Point mutations in a minibinder against an archaeal ParB/Sulfiredoxin domain-containing protein

The target is a ParB/Sulfiredoxin domain-containing protein from Archaea.

Target sequence: MTSEGEMKLLEIEKLKSHEEVIPEKLNSLIDEIKRDGVIKEPVIVDKETLVVLDGHHRVEALRKLGCRLIPVLLVNYSDPSIRVERWYPVVKGEIKGLEDIIRKWNELEVEYVRSVEEAIELVEKGKFQAAVIFKSVSKEDVIKIGLSGEKYPPKTTRHVIPNRPRIEVPLEELYSNEISRSGSLSKGK

Starting binder sequence: MKFYFYYDPENGTYIFVIEDEDDDEDDVVIIINANSDTDFDFDDDIEELAEALVKFFKKKFFGKDLN

In silico complex, binder last:
Amino acid sequence: MTSEGEMKLLEIEKLKSHEEVIPEKLNSLIDEIKRDGVIKEPVIVDKETLVVLDGHHRVEALRKLGCRLIPVLLVNYSDPSIRVERWYPVVKGEIKGLEDIIRKWNELEVEYVRSVEEAIELVEKGKFQAAVIFKSVSKEDVIKIGLSGEKYPPKTTRHVIPNRPRIEVPLEELYSNEISRSGSLSKGK
Amino acid sequence: MKFYFYYDPENGTYIFVIEDEDDDEDDVVIIINANSDTDFDFDDDIEELAEALVKFFKKKFFGKDLN
């Protein structure tokens, strides 16, 4: 009930990601973290397996920044209040036949929505030209791939996790010996 | 592999359903707004098109490119 999730600092190398990151979003996040100097949200991690449920970009951003530690919220993934769904692509652009979907895909504007119902509604209202619906993913699927060392493509999973805490963890607390270097003097000039 | 096509006049959409006869977990549904200039032909090669669509989307969204 009150202690459903447990906050900890864990070694980044112990975490098992299940989804690849988007390079442009990763680079933007790195710049944001440097500018803020703090981490404002924990990464959500399954307590039993250390598979990352949400926050893959933050894991890779802190790794590229040279951090050893990362703030996590350890949750019990079997808890029914935690849900996993997938993102569904919706497409804008001119589609005159089925073969256009293959031929023109890279010219079409693709966005991702949270539910089948939203995707259908957007197409029915004419806001998007098409939607593509795949089977859902299960919690078992997420754990299996995270433990295998493989990863889903970006925008495969969407996790609904209740009661996400806000935090303010200074970036300096996430390094090892690099904090002792004089490189931080550039800020004071 | 089976390909189904129908038009939903109530909602103004074309619906394409592609089923894998061995495993329905590989099913793909494509929904297209009928207000576009969409032409459809039912011909003998529609099964090949359905296979190409499934192959394309599996590669695009289920990560055959994990390398």

All structures and binding outcomes described here are computed predictions rather than measurements.

The first variant carries Phe16Asp in the binder's second strand, where the phenylalanine rests against target Leu98. The predicted interaction with the target suffers greatly, and the starting sequence remains the working design. The variant cannot be placed reliably on the target, so its contacts are unknown. A likely cause is that a charged carboxylate is costly to bury against leucine and cannot replace the nonpolar surface of the ring.

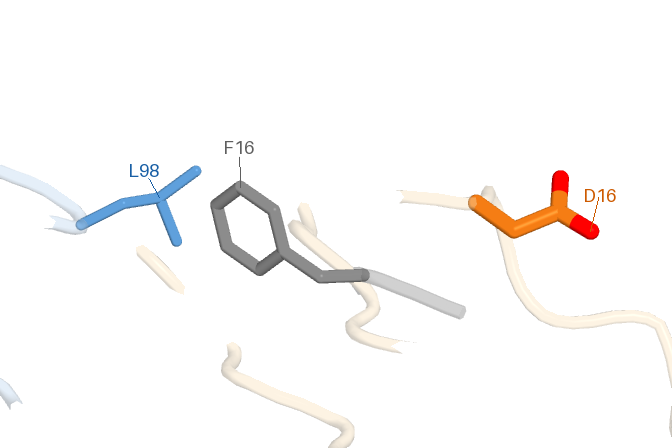
Phe16Asp beside target Leu98, with the variant laid onto the earlier design's pose, the old side chain in gray, the new one in orange and the target residue in blue. Here and below, any dashes link polar atoms that lie close in one sampled model; the text follows the consensus of the predictions, so the two can differ.

Asp39Val alters a binder loop residue that only grazes target Lys96. The mutation seems to leave predicted affinity intact and is not kept. Valine brushes target Lys96 and Gly97, probably too lightly for its hydrophobic character to matter.

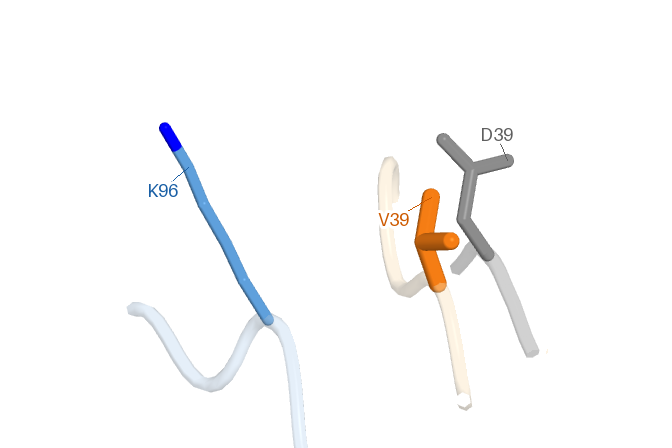
Asp39Val beside target Lys96.

Leu66Ile changes a loop residue near the binder's C-terminus that lies against target Glu150. Binding is expected to be on par with that of the working design, which keeps its leucine. Isoleucine makes no lasting target contact, and binder Thr38 loses its hydrogen bond to the backbone of target Ile95. Both lost contacts appear to contribute little.

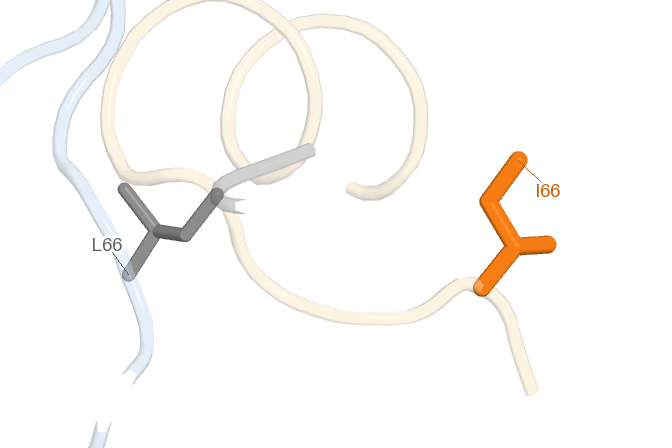
Leu66Ile, with the old binder laid onto the new pose and no target residue close enough to be drawn.

Asp39Glu lengthens the binder loop residue that skims target Lys96 while preserving its charge. The computed effect on binding is neutral, and the mutation is dropped. Glu39 forms a backbone-to-backbone hydrogen bond with target Lys96, binder Phe40 settles against target Leu98, and the backbone of binder Phe61 bonds to target Thr156. Aspartate, valine and glutamate all fare alike, which suggests that the side chain at this position matters little.

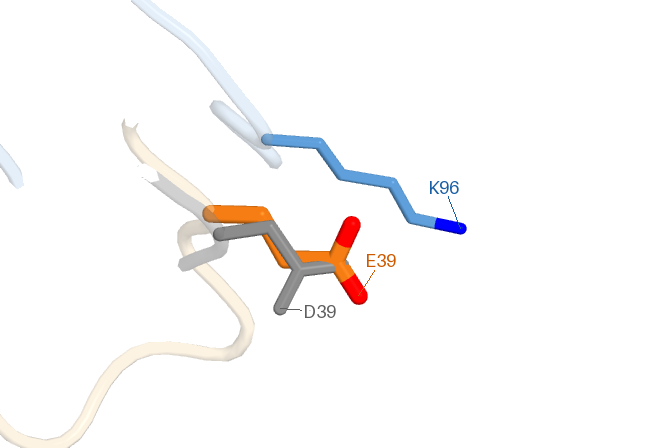
Asp39Glu beside target Lys96.

Leu49Thr places a smaller, polar residue in the binder's helix, where leucine touches target Leu98 and Glu99. The variant is predicted to bind about as strongly as the working design and is not adopted. Threonine keeps both contacts. Binder Phe40 and Ile46 now meet target Leu98, and binder Asp41 makes a backbone hydrogen bond with target Lys96, while the bond from binder Thr38 to target Ile95 disappears. The added packing may compensate for the smaller side chain.

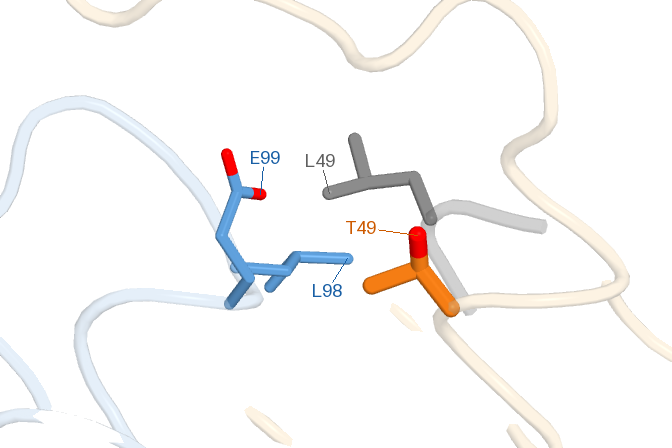
Leu49Thr beside target Leu98 and Glu99.

Glu25Ala trims a binder loop residue that leans on target Lys135. Relative to the working design, modelled binding is essentially unchanged, and glutamate stays. Alanine scarcely reaches the lysine, so the original contact is probably of little value in this loop conformation.

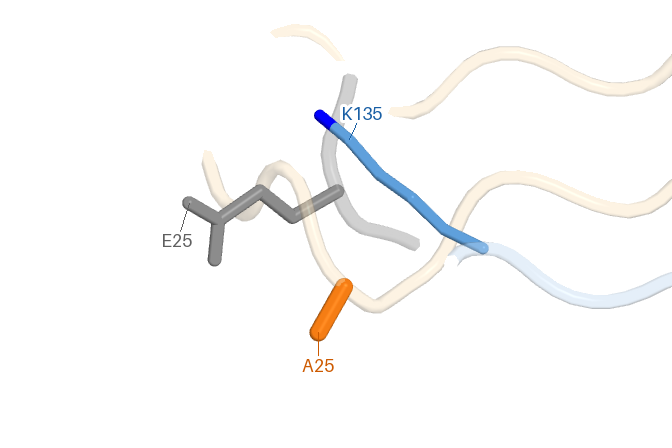
Glu25Ala beside target Lys135.

Phe62Trp enlarges an aromatic residue in the loop after the binder's helix, where it contacts target Arg86 and Phe134. The predicted interaction is unaffected, and the mutation is set aside. Tryptophan stays against target Arg86 but exchanges target Phe134 for Thr156, and binder Phe40 gains contact with target Leu98. These gains and losses may roughly cancel.

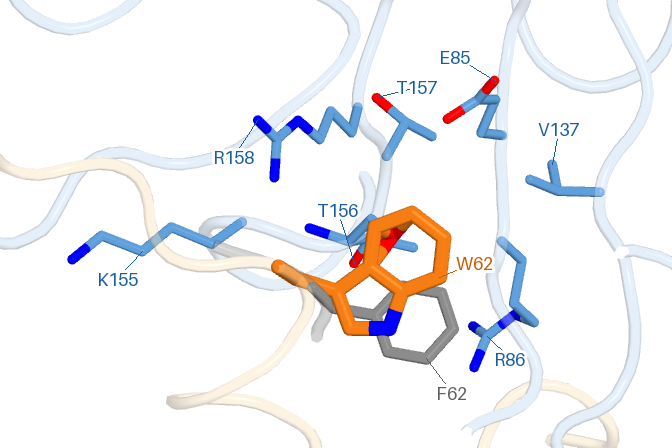
Phe62Trp among target residues including Arg86 and Thr156, with the old binder laid onto the new pose.

Asp26Pro replaces a binder loop residue that has no consistent contact with the target. The mutation seems to enhance predicted affinity, and this variant becomes the working design. Proline itself only brushes target Lys135, but its neighbours gain hydrogen bonds: binder Glu25 to both the backbone and side chain of target Ser136, and the backbone of binder Asp27 to that of target Lys135. Because proline restricts backbone rotation, it plausibly holds the loop in a shape that extends the pairing of the binder's third strand with the target.

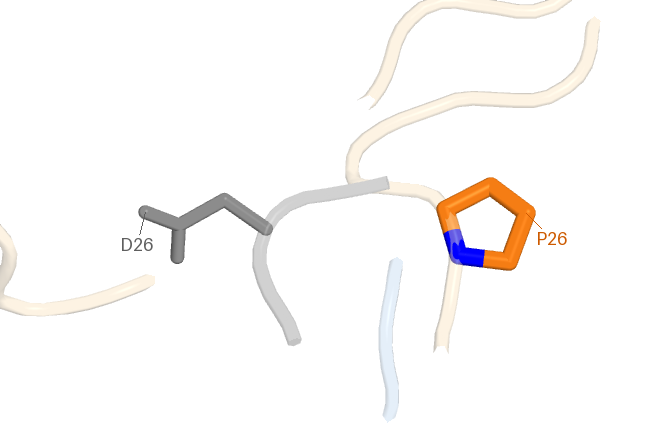
Asp26Pro, with the old binder laid onto the new pose and no target residue close enough to be drawn.

Lys60Asp reverses a charge near the end of the binder's helix, where the lysine of the working design lightly touches target Pro153. Binding is expected to be stronger than that of the working design, and the mutation is carried forward alongside Asp26Pro. Aspartate sits more closely against target Pro153. In the binder's third strand, Ile30 shifts from target Ile101 to Val132, and Ile32 gains contact with target Ile95. The shorter, acidic residue may let the binder seat itself more snugly, although the contacts do not reveal what part its charge plays.

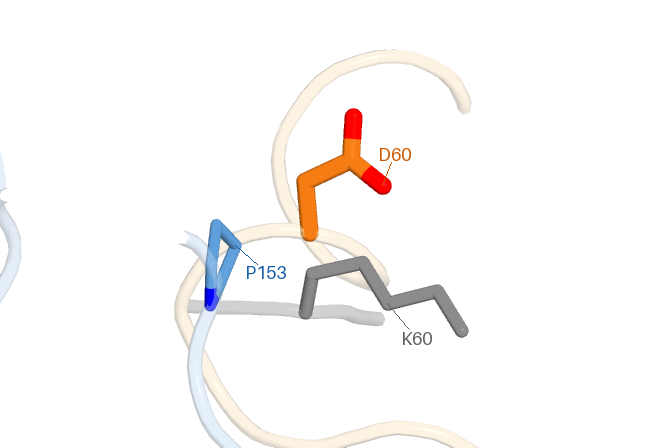
Lys60Asp beside target Pro153, with the old binder laid onto the new pose.

Asn33Lys falls in the binder's third strand. The asparagine hydrogen-bonds to the backbone of target Val123, and both touches target Gln129 and pairs with its backbone. The predicted effect on binding is neutral, and the mutation is not retained. Lysine preserves the backbone pairing, lies along target Val123, Glu124, Gly126 and Gln129, and bonds to the backbone of Glu124 instead. Binder Asp8 also comes near target Glu124, and repulsion between these acids may offset the broader contact.

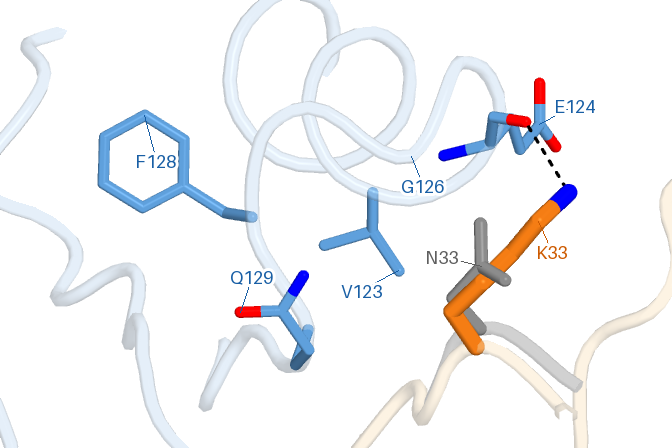
Asn33Lys beside target Val123, Glu124, Gly126, Phe128 and Gln129.

Phe40Ile removes a ring from a binder loop, where it covers target Lys96, Gly97 and Leu98. In the model, the variant binds about as strongly as the working design, which stays as it is. Isoleucine retains only the contact with target Gly97, while binder Asn35 gains a hydrogen bond to target Gln129. Either that bond compensates or the ring contributes less than its contacts suggest.

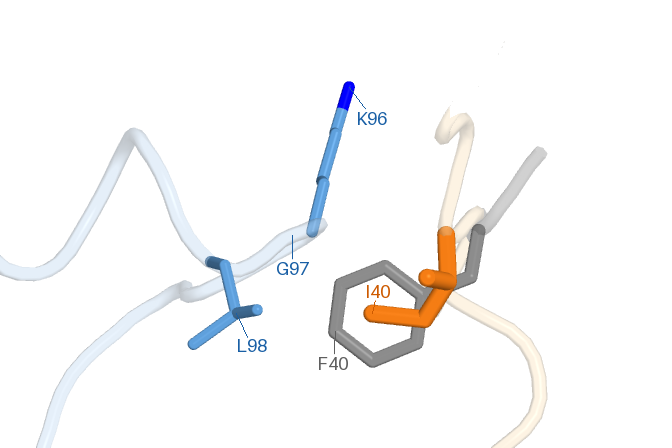
Phe40Ile beside target Lys96, Gly97 and Leu98.

Asp27Asn neutralizes a residue in the binder's third strand that makes both a backbone hydrogen bond and a salt bridge with target Lys135. Relative to the working design, predicted binding holds steady, and aspartate is kept. The backbone bond survives, the salt bridge is lost, and binder Asn35 again bonds to target Gln129. The charge pair appears dispensable, as salt bridges exposed to water often are.

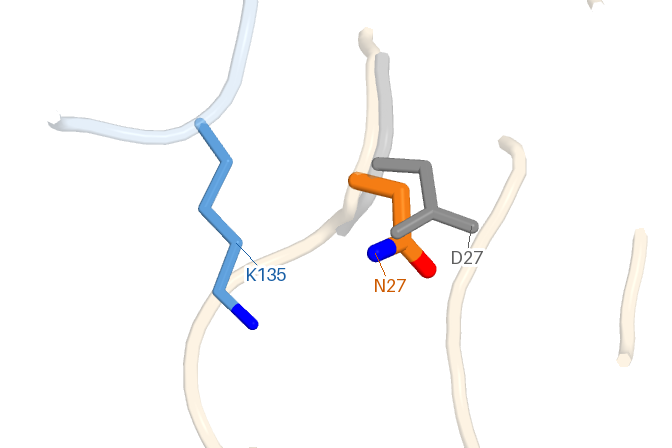
Asp27Asn beside target Lys135.

Ile31Leu reshapes a side chain in the same binder strand, where isoleucine nestles against target Ile120, Val123 and Ile133 and its backbone pairs with target Ala131. The computed interaction is unaffected, and the working design is unchanged. Leucine keeps the backbone bond and the packing with target Ile120 alone. A similarly sized hydrophobic residue seems sufficient while the strand pairing holds.

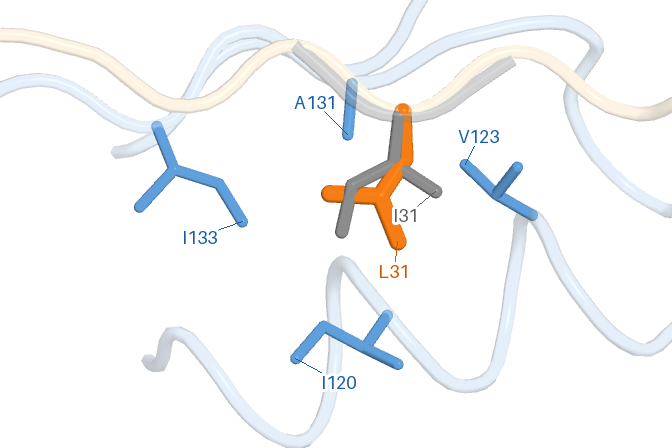
Ile31Leu beside target Ile120, Val123, Ala131 and Ile133.

Asp60Val substitutes a branched, nonpolar residue for the binder aspartate that rests on target Pro153. The mutation seems to diminish predicted affinity, so aspartate stays. Valine lies against target Trp105 instead, binder Ile30 returns from target Val132 to Ile101, and binder Ile32 leaves target Ile95. New hydrogen bonds from binder Ser36 to target Gln129 and from binder Thr38 to the backbone of target Ile95 do not make up the difference. The packing changes seen with Lys60Asp are thus reversed, supporting the inference that aspartate seats the binder better than either lysine or valine.

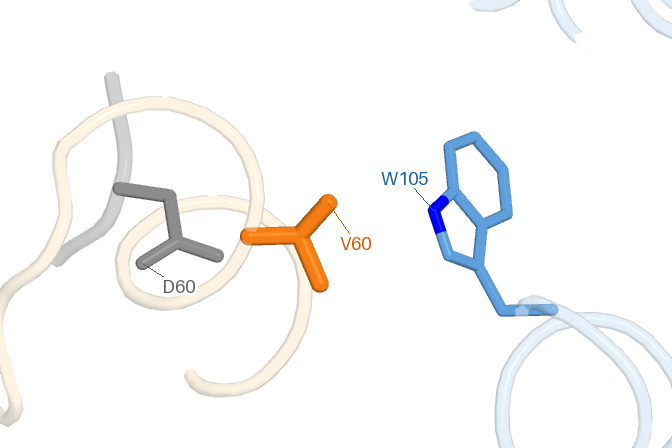
Asp60Val beside target Trp105, with the old binder laid onto the new pose.

Phe61Glu puts a charge at the end of the binder's helix, where the ring contacts target Phe134. Binding is expected to be weaker than that of the working design, and the mutation is discarded. Glutamate finds no stable partner on the target, and binder Ile32 loses contact with target Ile95. The likely cost is the loss of aromatic packing, which a carboxylate cannot supply.

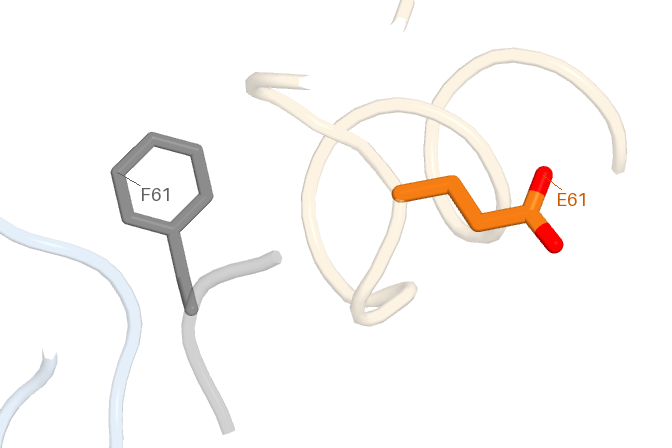
Phe61Glu, with the old binder laid onto the new pose and no target residue close enough to be drawn.

The best design overall carries Asp26Pro and Lys60Asp. It is predicted to bind far better than the starting design, and its interface is modelled with confidence.

Final binder sequence: MKFYFYYDPENGTYIFVIEDEDDDEPDVVIIINANSDTDFDFDDDIEELAEALVKFFKKDFFGKDLN

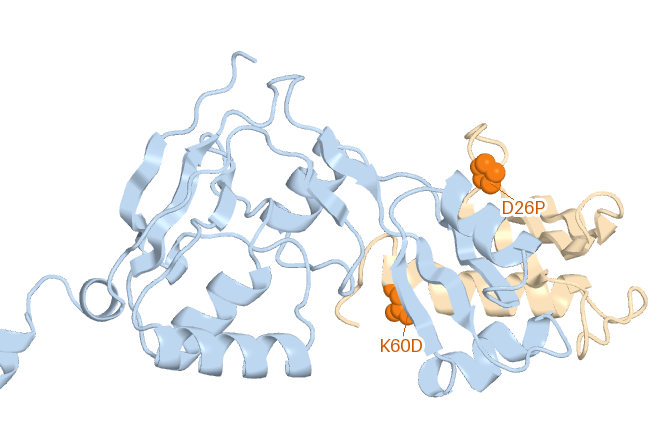
The final complex, with the target in pale blue, the binder in pale orange and the side chains introduced by Asp26Pro and Lys60Asp as orange spheres.

For this target, the predictions favor a paired strand backed by hydrophobic packing. Binder Asp27, Val29, Ile31 and Asn33 pair through their backbones with target Lys135, Ile133, Ala131 and Gln129, respectively, and proline at binder position 26 appears to organize the loop leading into that strand. Binder Phe16, Ile30, Ile32 and Leu53 gather around target Leu98, while binder Phe56, Phe57 and Phe61 cover a patch that includes target Ile102, Trp105 and Phe134. Of these packing residues, only Phe16 and Phe61 are tested by mutation, so the case for nonpolar side chains at the others rests on modelled contacts. At binder position 60, beside target Pro153, aspartate is preferred to lysine or valine.

The predictions argue against replacing the rings at binder positions 16 and 61 with acids, most strongly at 16. They tolerate the substitutions tried at binder positions 25, 27, 31, 33, 39, 40, 49, 62 and 66 without rewarding them, even where contacts are added. They favor a binder that keeps its strand pairing and hydrophobic face intact, with proline at position 26 and a short acidic side chain at position 60.